Designing an antibody against the CRISPR-associated protein Cmr5

How can antibody loops cover a mostly helical surface where aromatic and aliphatic side chains lie among charged and amide groups? Burying the oily parts is favorable, but polar groups stripped of water need new partners. The target here is Cmr5 from Desulfobacterales, possibly a single domain of it.

Target sequence: MLKNQKYSDAVFFSINGLANEDKMTAKRYKSLCKRSGGIFRTVGLVQFVTFIEAKGKKEKHYAWLSEHLRTEMDKVGALKSKGTEDYLANIRRLNLPEYMQASRNMLTLLQWHKRIGEILIEGTADDTEGE

Starting antibody Fv: VH: EVQLVESGGGLVQPGGSLRLSCAASGFTDDSHQMHWVRQAPGKGLEWVAYIHPTFPETSYADSVKGRFTISADTSKNTAYLQMNSLRAEDTAVYYCARSFYDLEALLFFAFEYWGQGTLVTVSS VL: DIQMTQSPSSLSASVGDRVTITCRASQSVIFFLAWYQQKPGKAPKLLIYSASTLASGVPSRFSGSRSGTDFTLTISSLQPEDFATYYCQQQFRINRLTFGQGTKVEIK

The two are predicted to dock like this:
Amino acid sequence: MLKNQKYSDAVFFSINGLANEDKMTAKRYKSLCKRSGGIFRTVGLVQFVTFIEAKGKKEKHYAWLSEHLRTEMDKVGALKSKGTEDYLANIRRLNLPEYMQASRNMLTLLQWHKRIGEILIEGTADDTEGE
Amino acid sequence: EVQLVESGGGLVQPGGSLRLSCAASGFTDDSHQMHWVRQAPGKGLEWVAYIHPTFPETSYADSVKGRFTISADTSKNTAYLQMNSLRAEDTAVYYCARSFYDLEALLFFAFEYWGQGTLVTVSS
Amino acid sequence: DIQMTQSPSSLSASVGDRVTITCRASQSVIFFLAWYQQKPGKAPKLLIYSASTLASGVPSRFSGSRSGTDFTLTISSLQPEDFATYYCQQQFRINRLTFGQGTKVEIK
Repeated sequence: MLKNQKYSDAVFFSINGLANEDKMTAKRYKSLCKRSGGIFRTVGLVQFVTFIEAKGKKEKHYAWLSEHLRTEMDKVGALKSKGTEDYLANIRRLNLPEYMQASRNMLTLLQWHKRIGEILIEGTADDTEGE
Repeated sequence: EVQLVESGGGLVQPGGSLRLSCAASGFTDDSHQMHWVRQAPGKGLEWVAYIHPTFPETSYADSVKGRFTISADTSKNTAYLQMNSLRAEDTAVYYCARSFYDLEALLFFAFEYWGQGTLVTVSS
Repeated sequence: DIQMTQSPSSLSASVGDRVTITCRASQSVIFFLAWYQQKPGKAPKLLIYSASTLASGVPSRFSGSRSGTDFTLTISSLQPEDFATYYCQQQFRINRLTFGQGTKVEIK
């Protein structure tokens, strides 16, 4: 399997799994996917994951993205985790080369989330509160 | 040349078991994603099971869940369908099919490749 | 599950006729819909994917279209080799695929 196909497949399965979920929340998730790469580039890996996790405690579409990215990072072999606490702890323990590689891998996943979210989730959220 | 070849069909009594194989050759990608689709005599197509070995991911139609198990040996480019507790309504030609998607192109998600089918008959 | 309802279940037509087969999805599948042709004793053959794109080697008399959850396969001028059964299939949920029940096209 090509490297890009492994990443796109992982993201496709995450977003395809939303097909039975709340349609309004799915539209908010789509909007979040469109913005997430920009947020990530601004704040970097640790702050991005912390931000998404914190927002996810109150907002379902952030919780979806947090869990999707954690499981995708594990599936593609970029960063192993058993849950949220293990995930954050492992990110904090990365040395500089590992941190840079994990950051590149996360950005690749976020780019696929934007693209696949555009394809698989119809419509737009009139409510942008979940940014 | 791209080929999918099913084998392992035959006659079996209700409650019995069979294992079908689908050997793939000539594919240039290594996704190894594979489906089983069946067709009862005189009836339409029914999707049965799916495997993506990389993650891994599997899924089953409700009619076979708990009785059938899909698996793959990626080193042999072969998928398997273990069929247990067979019933008369499982009588069908079983096809393997390869789905693909190319998210770069966003143009195709379909079974381009099918095997020739293998007949499973469940009868007393 | 996403149910795919085809109509008609069968039709009779003459060579040269324009034939239209429809397929309705019980919920949105976007453009993730394929059409297959199957002749007796043979595996299905892909005709159209992504709702409207012809598969390689498929004659241009075949076309597909989408309007919301309604999909149409059209054969502009039916040929003798087109007498077959046609199935639609959604691949929106790639781990839970569903087919329409089929439409048999017979010689009049």

All structures and outcomes here are computational predictions, untested by experiment. H: and L: mark the antibody's heavy and light chains, each numbered sequentially, and unprefixed residues belong to the target. Each design is compared with the parent sequence, meaning the best one so far.

What happens to binding with H:S31D? It is predicted to weaken. The CDR-H1 serine only grazes M1 and Q5, and the aspartate variant has no reliable pose, leaving the cause unclear.

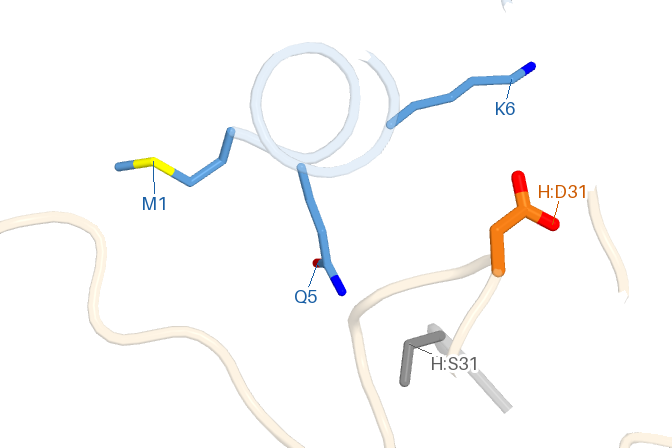
H:S31D near M1, Q5 and K6, with the old side chain gray, the new one orange and target residues blue. Here and below, any dashes link polar atoms that lie close in one sampled model; some don't hold up in repeat predictions, and the text doesn't count them.

Would H:F55L make the binder hold on more firmly? Yes, it is predicted to, and the mutation is kept. In CDR-H2, leucine packs against D9, A10, F13 and K75, just as phenylalanine does. The smaller, flexible side chain may fit this patch more comfortably.

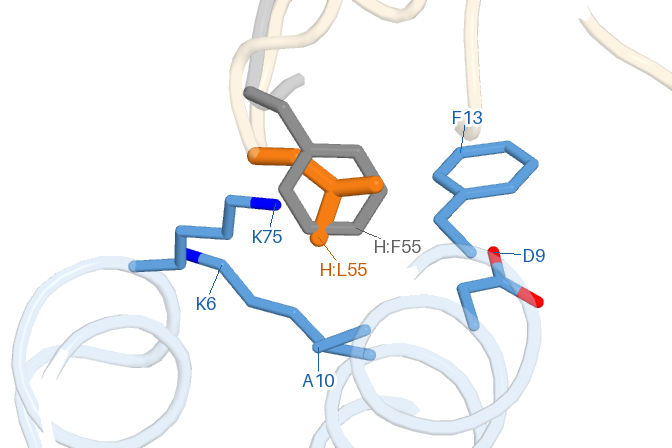
H:F55L with K6, D9, A10, F13 and K75.

How does H:L55P/L103F compare with the parent sequence? Its computed binding is weaker, and its pose is uncertain. Proline replaces a well-packed leucine and constrains the backbone, while H:L103 in CDR-H3 has no stable contact to lose. Either mutation could be responsible.

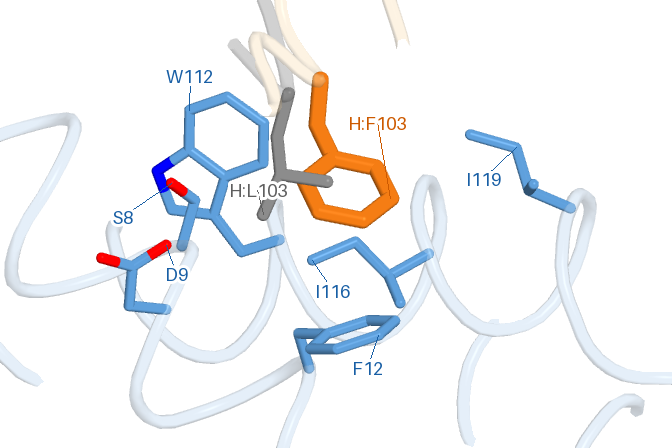
H:L103F with S8, D9, F12, W112, I116 and I119.

What does H:D30S/H52P do to binding? Predicted binding falls sharply, with no dependable pose. H:D30 merely brushes L2, but H:H52 in CDR-H2 hydrogen-bonds to D9 and packs against D9 and F13. Proline cannot donate that bond, making it the likelier culprit.

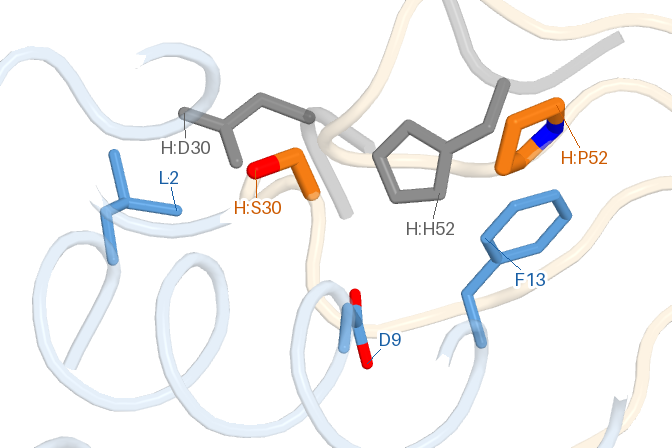
H:D30S/H52P with L2, D9 and F13.

Would H:L55A/F108I give a firmer hold? No, the modelled hold is far weaker and the pose unresolved. Alanine is probably too short to cover leucine's patch around A10 and F13. H:F108 has no consistent contact in the parent sequence, but it might support CDR-H3.

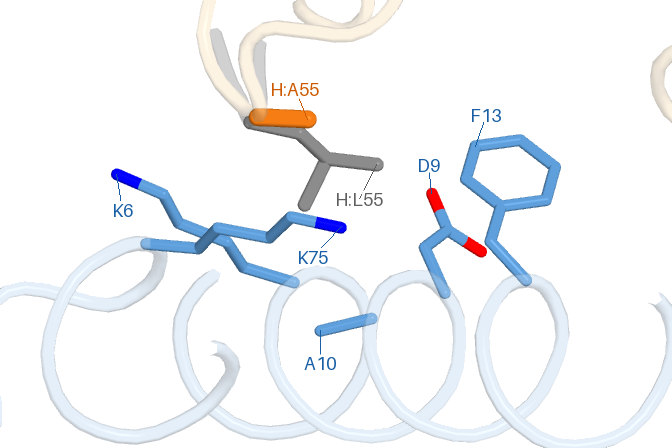
H:L55A, overlaid on the earlier pose, with K6, D9, A10, F13 and K75.

How does H:T54S/L:I30P bind by comparison? More weakly, the prediction says. Serine, like threonine, only skims K6 and K75. In CDR-L1, proline keeps isoleucine's contact with E122 but loses L120. That lost hydrophobic packing may outweigh new heavy-chain contacts with L2 and W112.

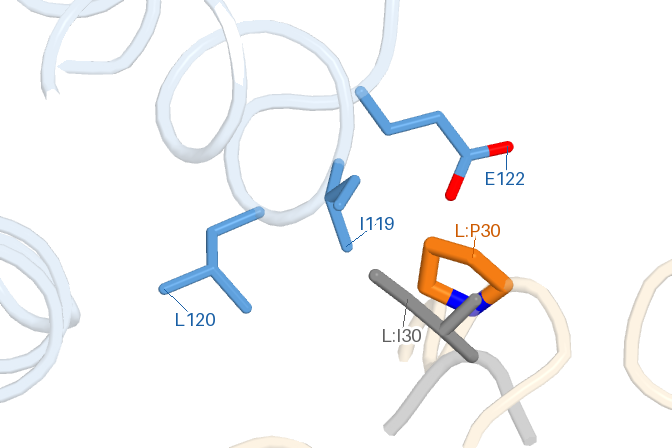
L:I30P with I119, L120 and E122.

What happens with L:F31Q? Predicted binding improves, so it joins the parent sequence. Neither side chain makes lasting contact with the target, and the hydrogen bond from L:R93 to N20 disappears, so the contacts do not explain the gain.

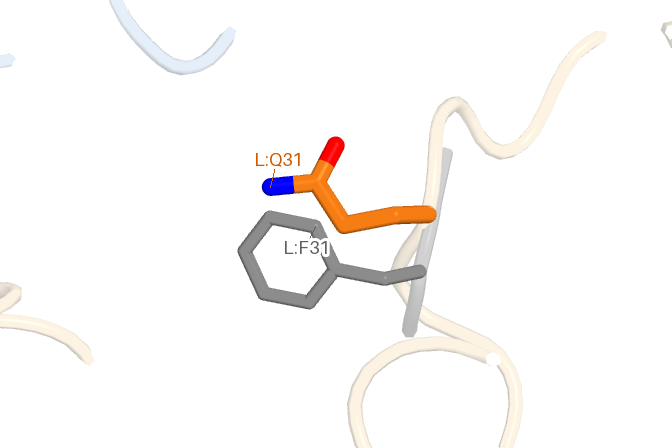
L:F31Q, with no target residue close enough to draw.

Would L:I30F/F32S grip more tightly? No, the computed grip is much weaker, with no trustworthy pose. In the parent sequence, L:I30 rests on L120 and E122, and L:F32 on I119 and L120. Serine removes a large hydrophobic surface and the new ring may crowd the site, though their effects cannot be separated.

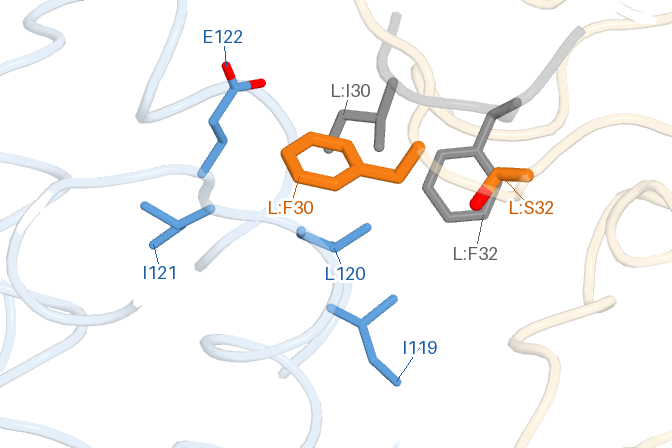
L:I30F/F32S with I119, L120, I121 and E122.

How does H:Q33I/L103I compare? It is predicted to bind more tightly, and both mutations carry forward. Neither original residue holds a steady contact, whereas H:I33 packs against F13 and H:I103 against F12. Other CDR-H3 residues gain contacts with F13, I119 and L120. Fuller burial of this hydrophobic face plausibly explains the pair's gain.

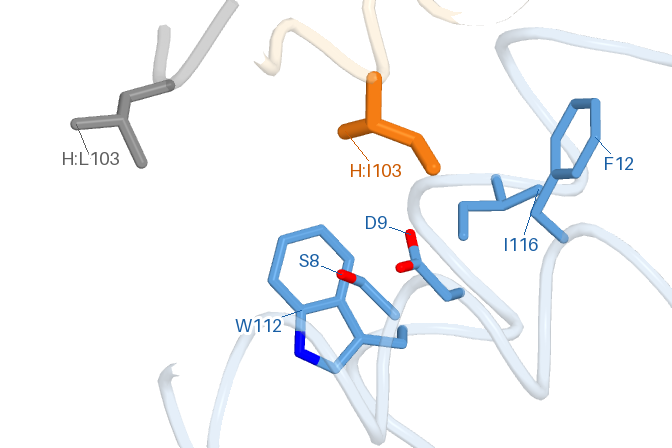
H:L103I, with the old binder overlaid on the new pose, beside S8, D9, F12, W112 and I116.

What becomes of binding with H:Y101I/L:N95R? It improves greatly in the prediction, and both are kept. In CDR-H3, tyrosine packs against Q5 and D9 and hydrogen-bonds to S8 and D9. Isoleucine instead packs against F12 and bonds to Q5 through its backbone. In CDR-L3, arginine reaches where asparagine does not, lying against F13 and hydrogen-bonding to its backbone. H:I103 now meets W112 and I116, although H:L106 loses F12 and L120. Both mutations may help by enclosing the target's two phenylalanines.

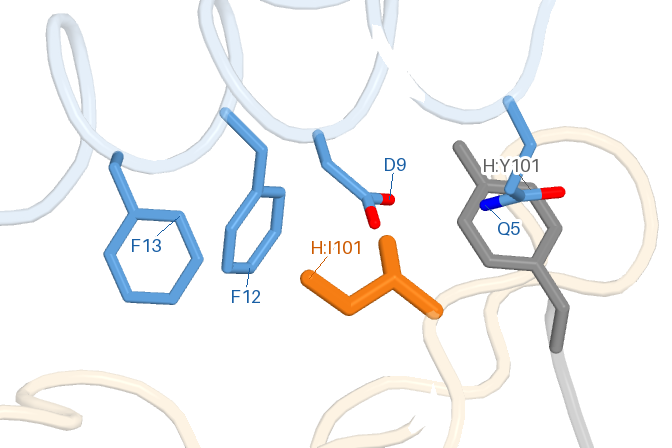
H:Y101I, with the old binder overlaid on the new pose, beside Q5, D9, F12 and F13.

Would L:I94L hold the target more firmly? No, less firmly, as modelled. Both isomers pack against F12, F13 and N16 and make a backbone hydrogen bond to N16. However, the bonds from L:R95 to F13 and L:Q27 to N20 vanish, suggesting that the altered branching shifts nearby residues.

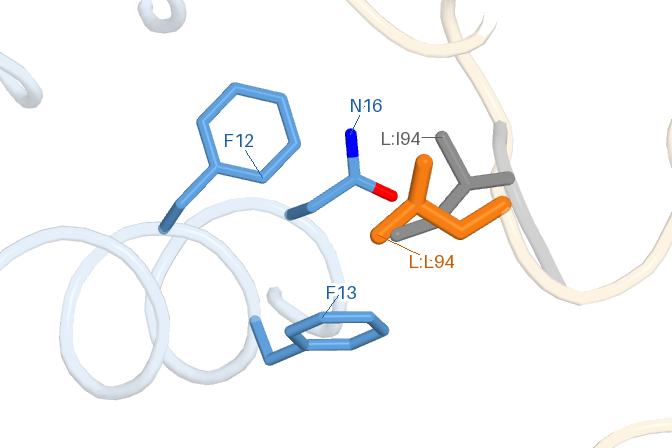
L:I94L with F12, F13 and N16.

How does L:I30R/R93D measure up? Its expected binding is weaker. L:R30 forms a salt bridge with E122 and bonds to the I119 backbone, while L:D93 turns a glancing contact with N20 into a hydrogen bond. But packing on L120 goes, as do the bonds from L:S28 and L:R66 to E122 and from L:R95 to F13. The new arginine seems to displace existing partners of E122.

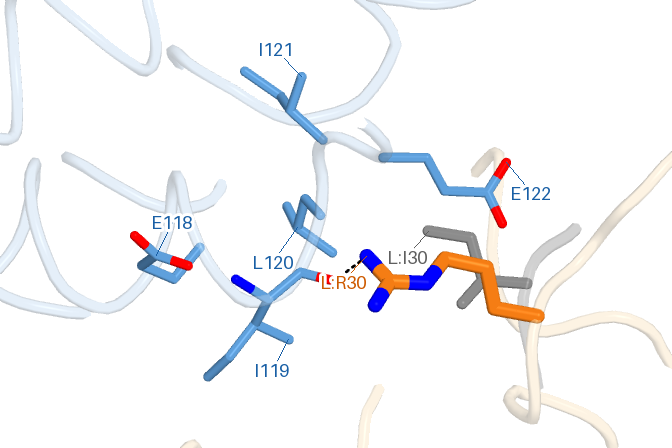
L:I30R with E118, I119, L120, I121 and E122.

What happens with H:L106P? Predicted binding weakens. This CDR-H3 leucine packs against I119, which proline fails to engage, and L:F92 loses contact with N20. Shorter reach and a stiffer loop are both plausible causes.

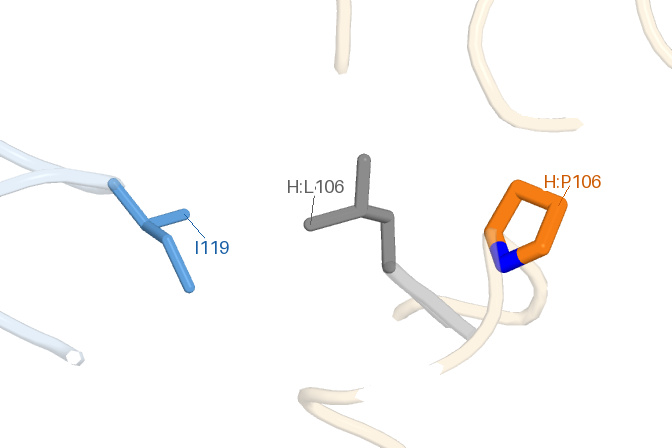
H:L106P with I119.

Would H:I101Y/L106I strengthen the hold? No, it is predicted to loosen. The restored tyrosine hydrogen-bonds to D9 again but gives up isoleucine's packing on F12. H:I106 keeps I119 and adds W112, yet neighboring residues lose contacts with Q5, F12 and I116. This fits a preference for isoleucine at H:101, without isolating it.

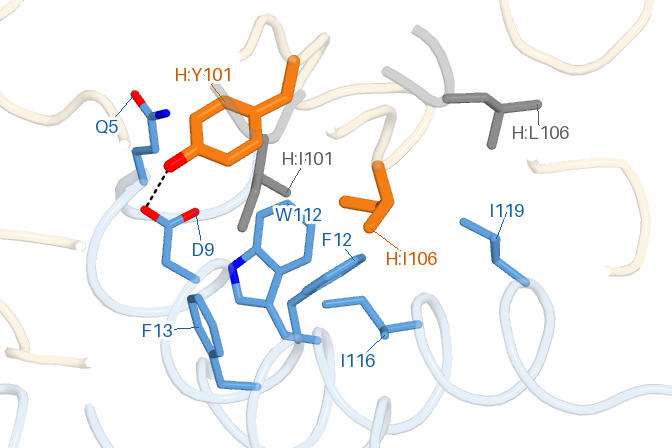
H:I101Y/L106I with Q5, D9, F12, F13, W112, I116 and I119.

How does H:E57W/I101W fare? Its modelled binding is far weaker. In CDR-H2, H:W57 touches F13 and K75 but cannot replace glutamate's salt bridge to K75. H:W101 packs against D9 and F12, while the backbone bond to Q5 and the contact from H:F100 to Q5 disappear. Lost charge pairing and excess bulk may both contribute.

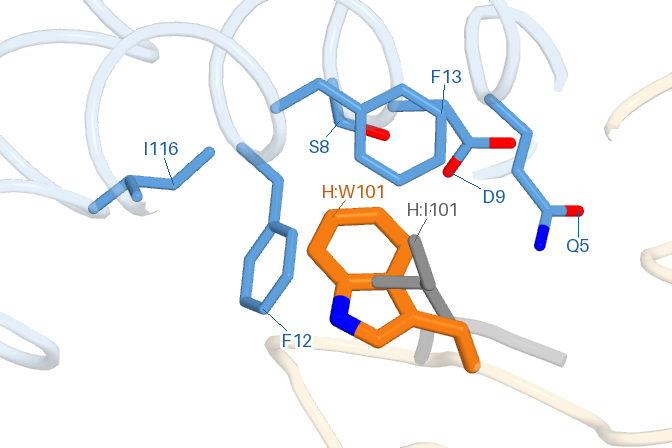
H:I101W with Q5, S8, D9, F12, F13 and I116.

What does H:E112Q do to binding? Very little, by prediction, so the parent sequence stands. Neither side chain at this CDR-H3 position engages the target, which may be why removing the charge hardly matters.

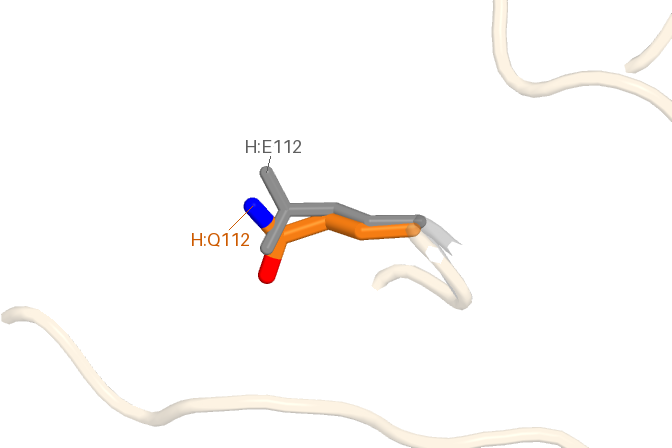
H:E112Q, with no target residue near enough to show.

The best design overall carries H:Q33I/F55L/Y101I/L103I and L:F31Q/N95R. It is predicted to bind far better than the starting antibody, with a confidently modelled interface.

Final sequence: VH: EVQLVESGGGLVQPGGSLRLSCAASGFTDDSHIMHWVRQAPGKGLEWVAYIHPTLPETSYADSVKGRFTISADTSKNTAYLQMNSLRAEDTAVYYCARSFIDIEALLFFAFEYWGQGTLVTVSS VL: DIQMTQSPSSLSASVGDRVTITCRASQSVIQFLAWYQQKPGKAPKLLIYSASTLASGVPSRFSGSRSGTDFTLTISSLQPEDFATYYCQQQFRIRRLTFGQGTKVEIK

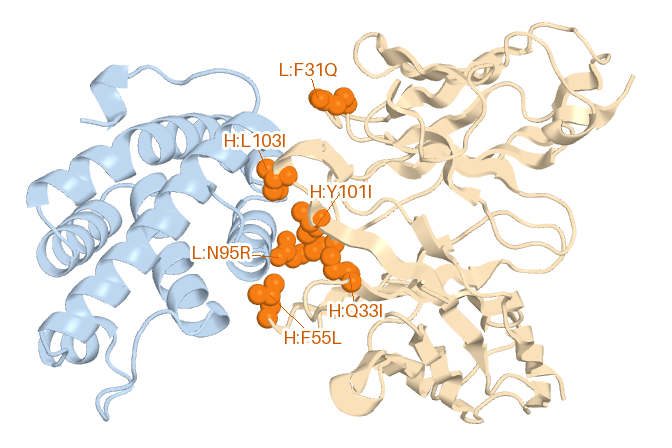
The final complex, with the target pale blue, the binder pale orange and side chains that differ from the start as orange spheres.

What, then, does this target want? The predictions favor close hydrophobic packing around F12 and F13, with leucine at H:55, isoleucine at H:101 and L:94, and the rings of H:Y50, H:F108 and H:F109. The adjoining patch of W112, I116, I119 and L120 suits the nonpolar H:I103, H:L106, L:I30 and L:F32.

Polar partners complete the modelled interface. H:H52 pairs with D9, H:E57 with K75, H:E104 with R115, and L:S28 and L:R66 with E122. L:R95 bonds to the F13 backbone, and the CDR-L3 backbone to N16.

The predictions disfavor prolines at contacting loop positions, very small residues at H:55 or L:32, larger rings at H:101 or H:103, and new charges that compete with existing pairs. Most of those warnings come from paired mutations, so they apply only tentatively to any single residue.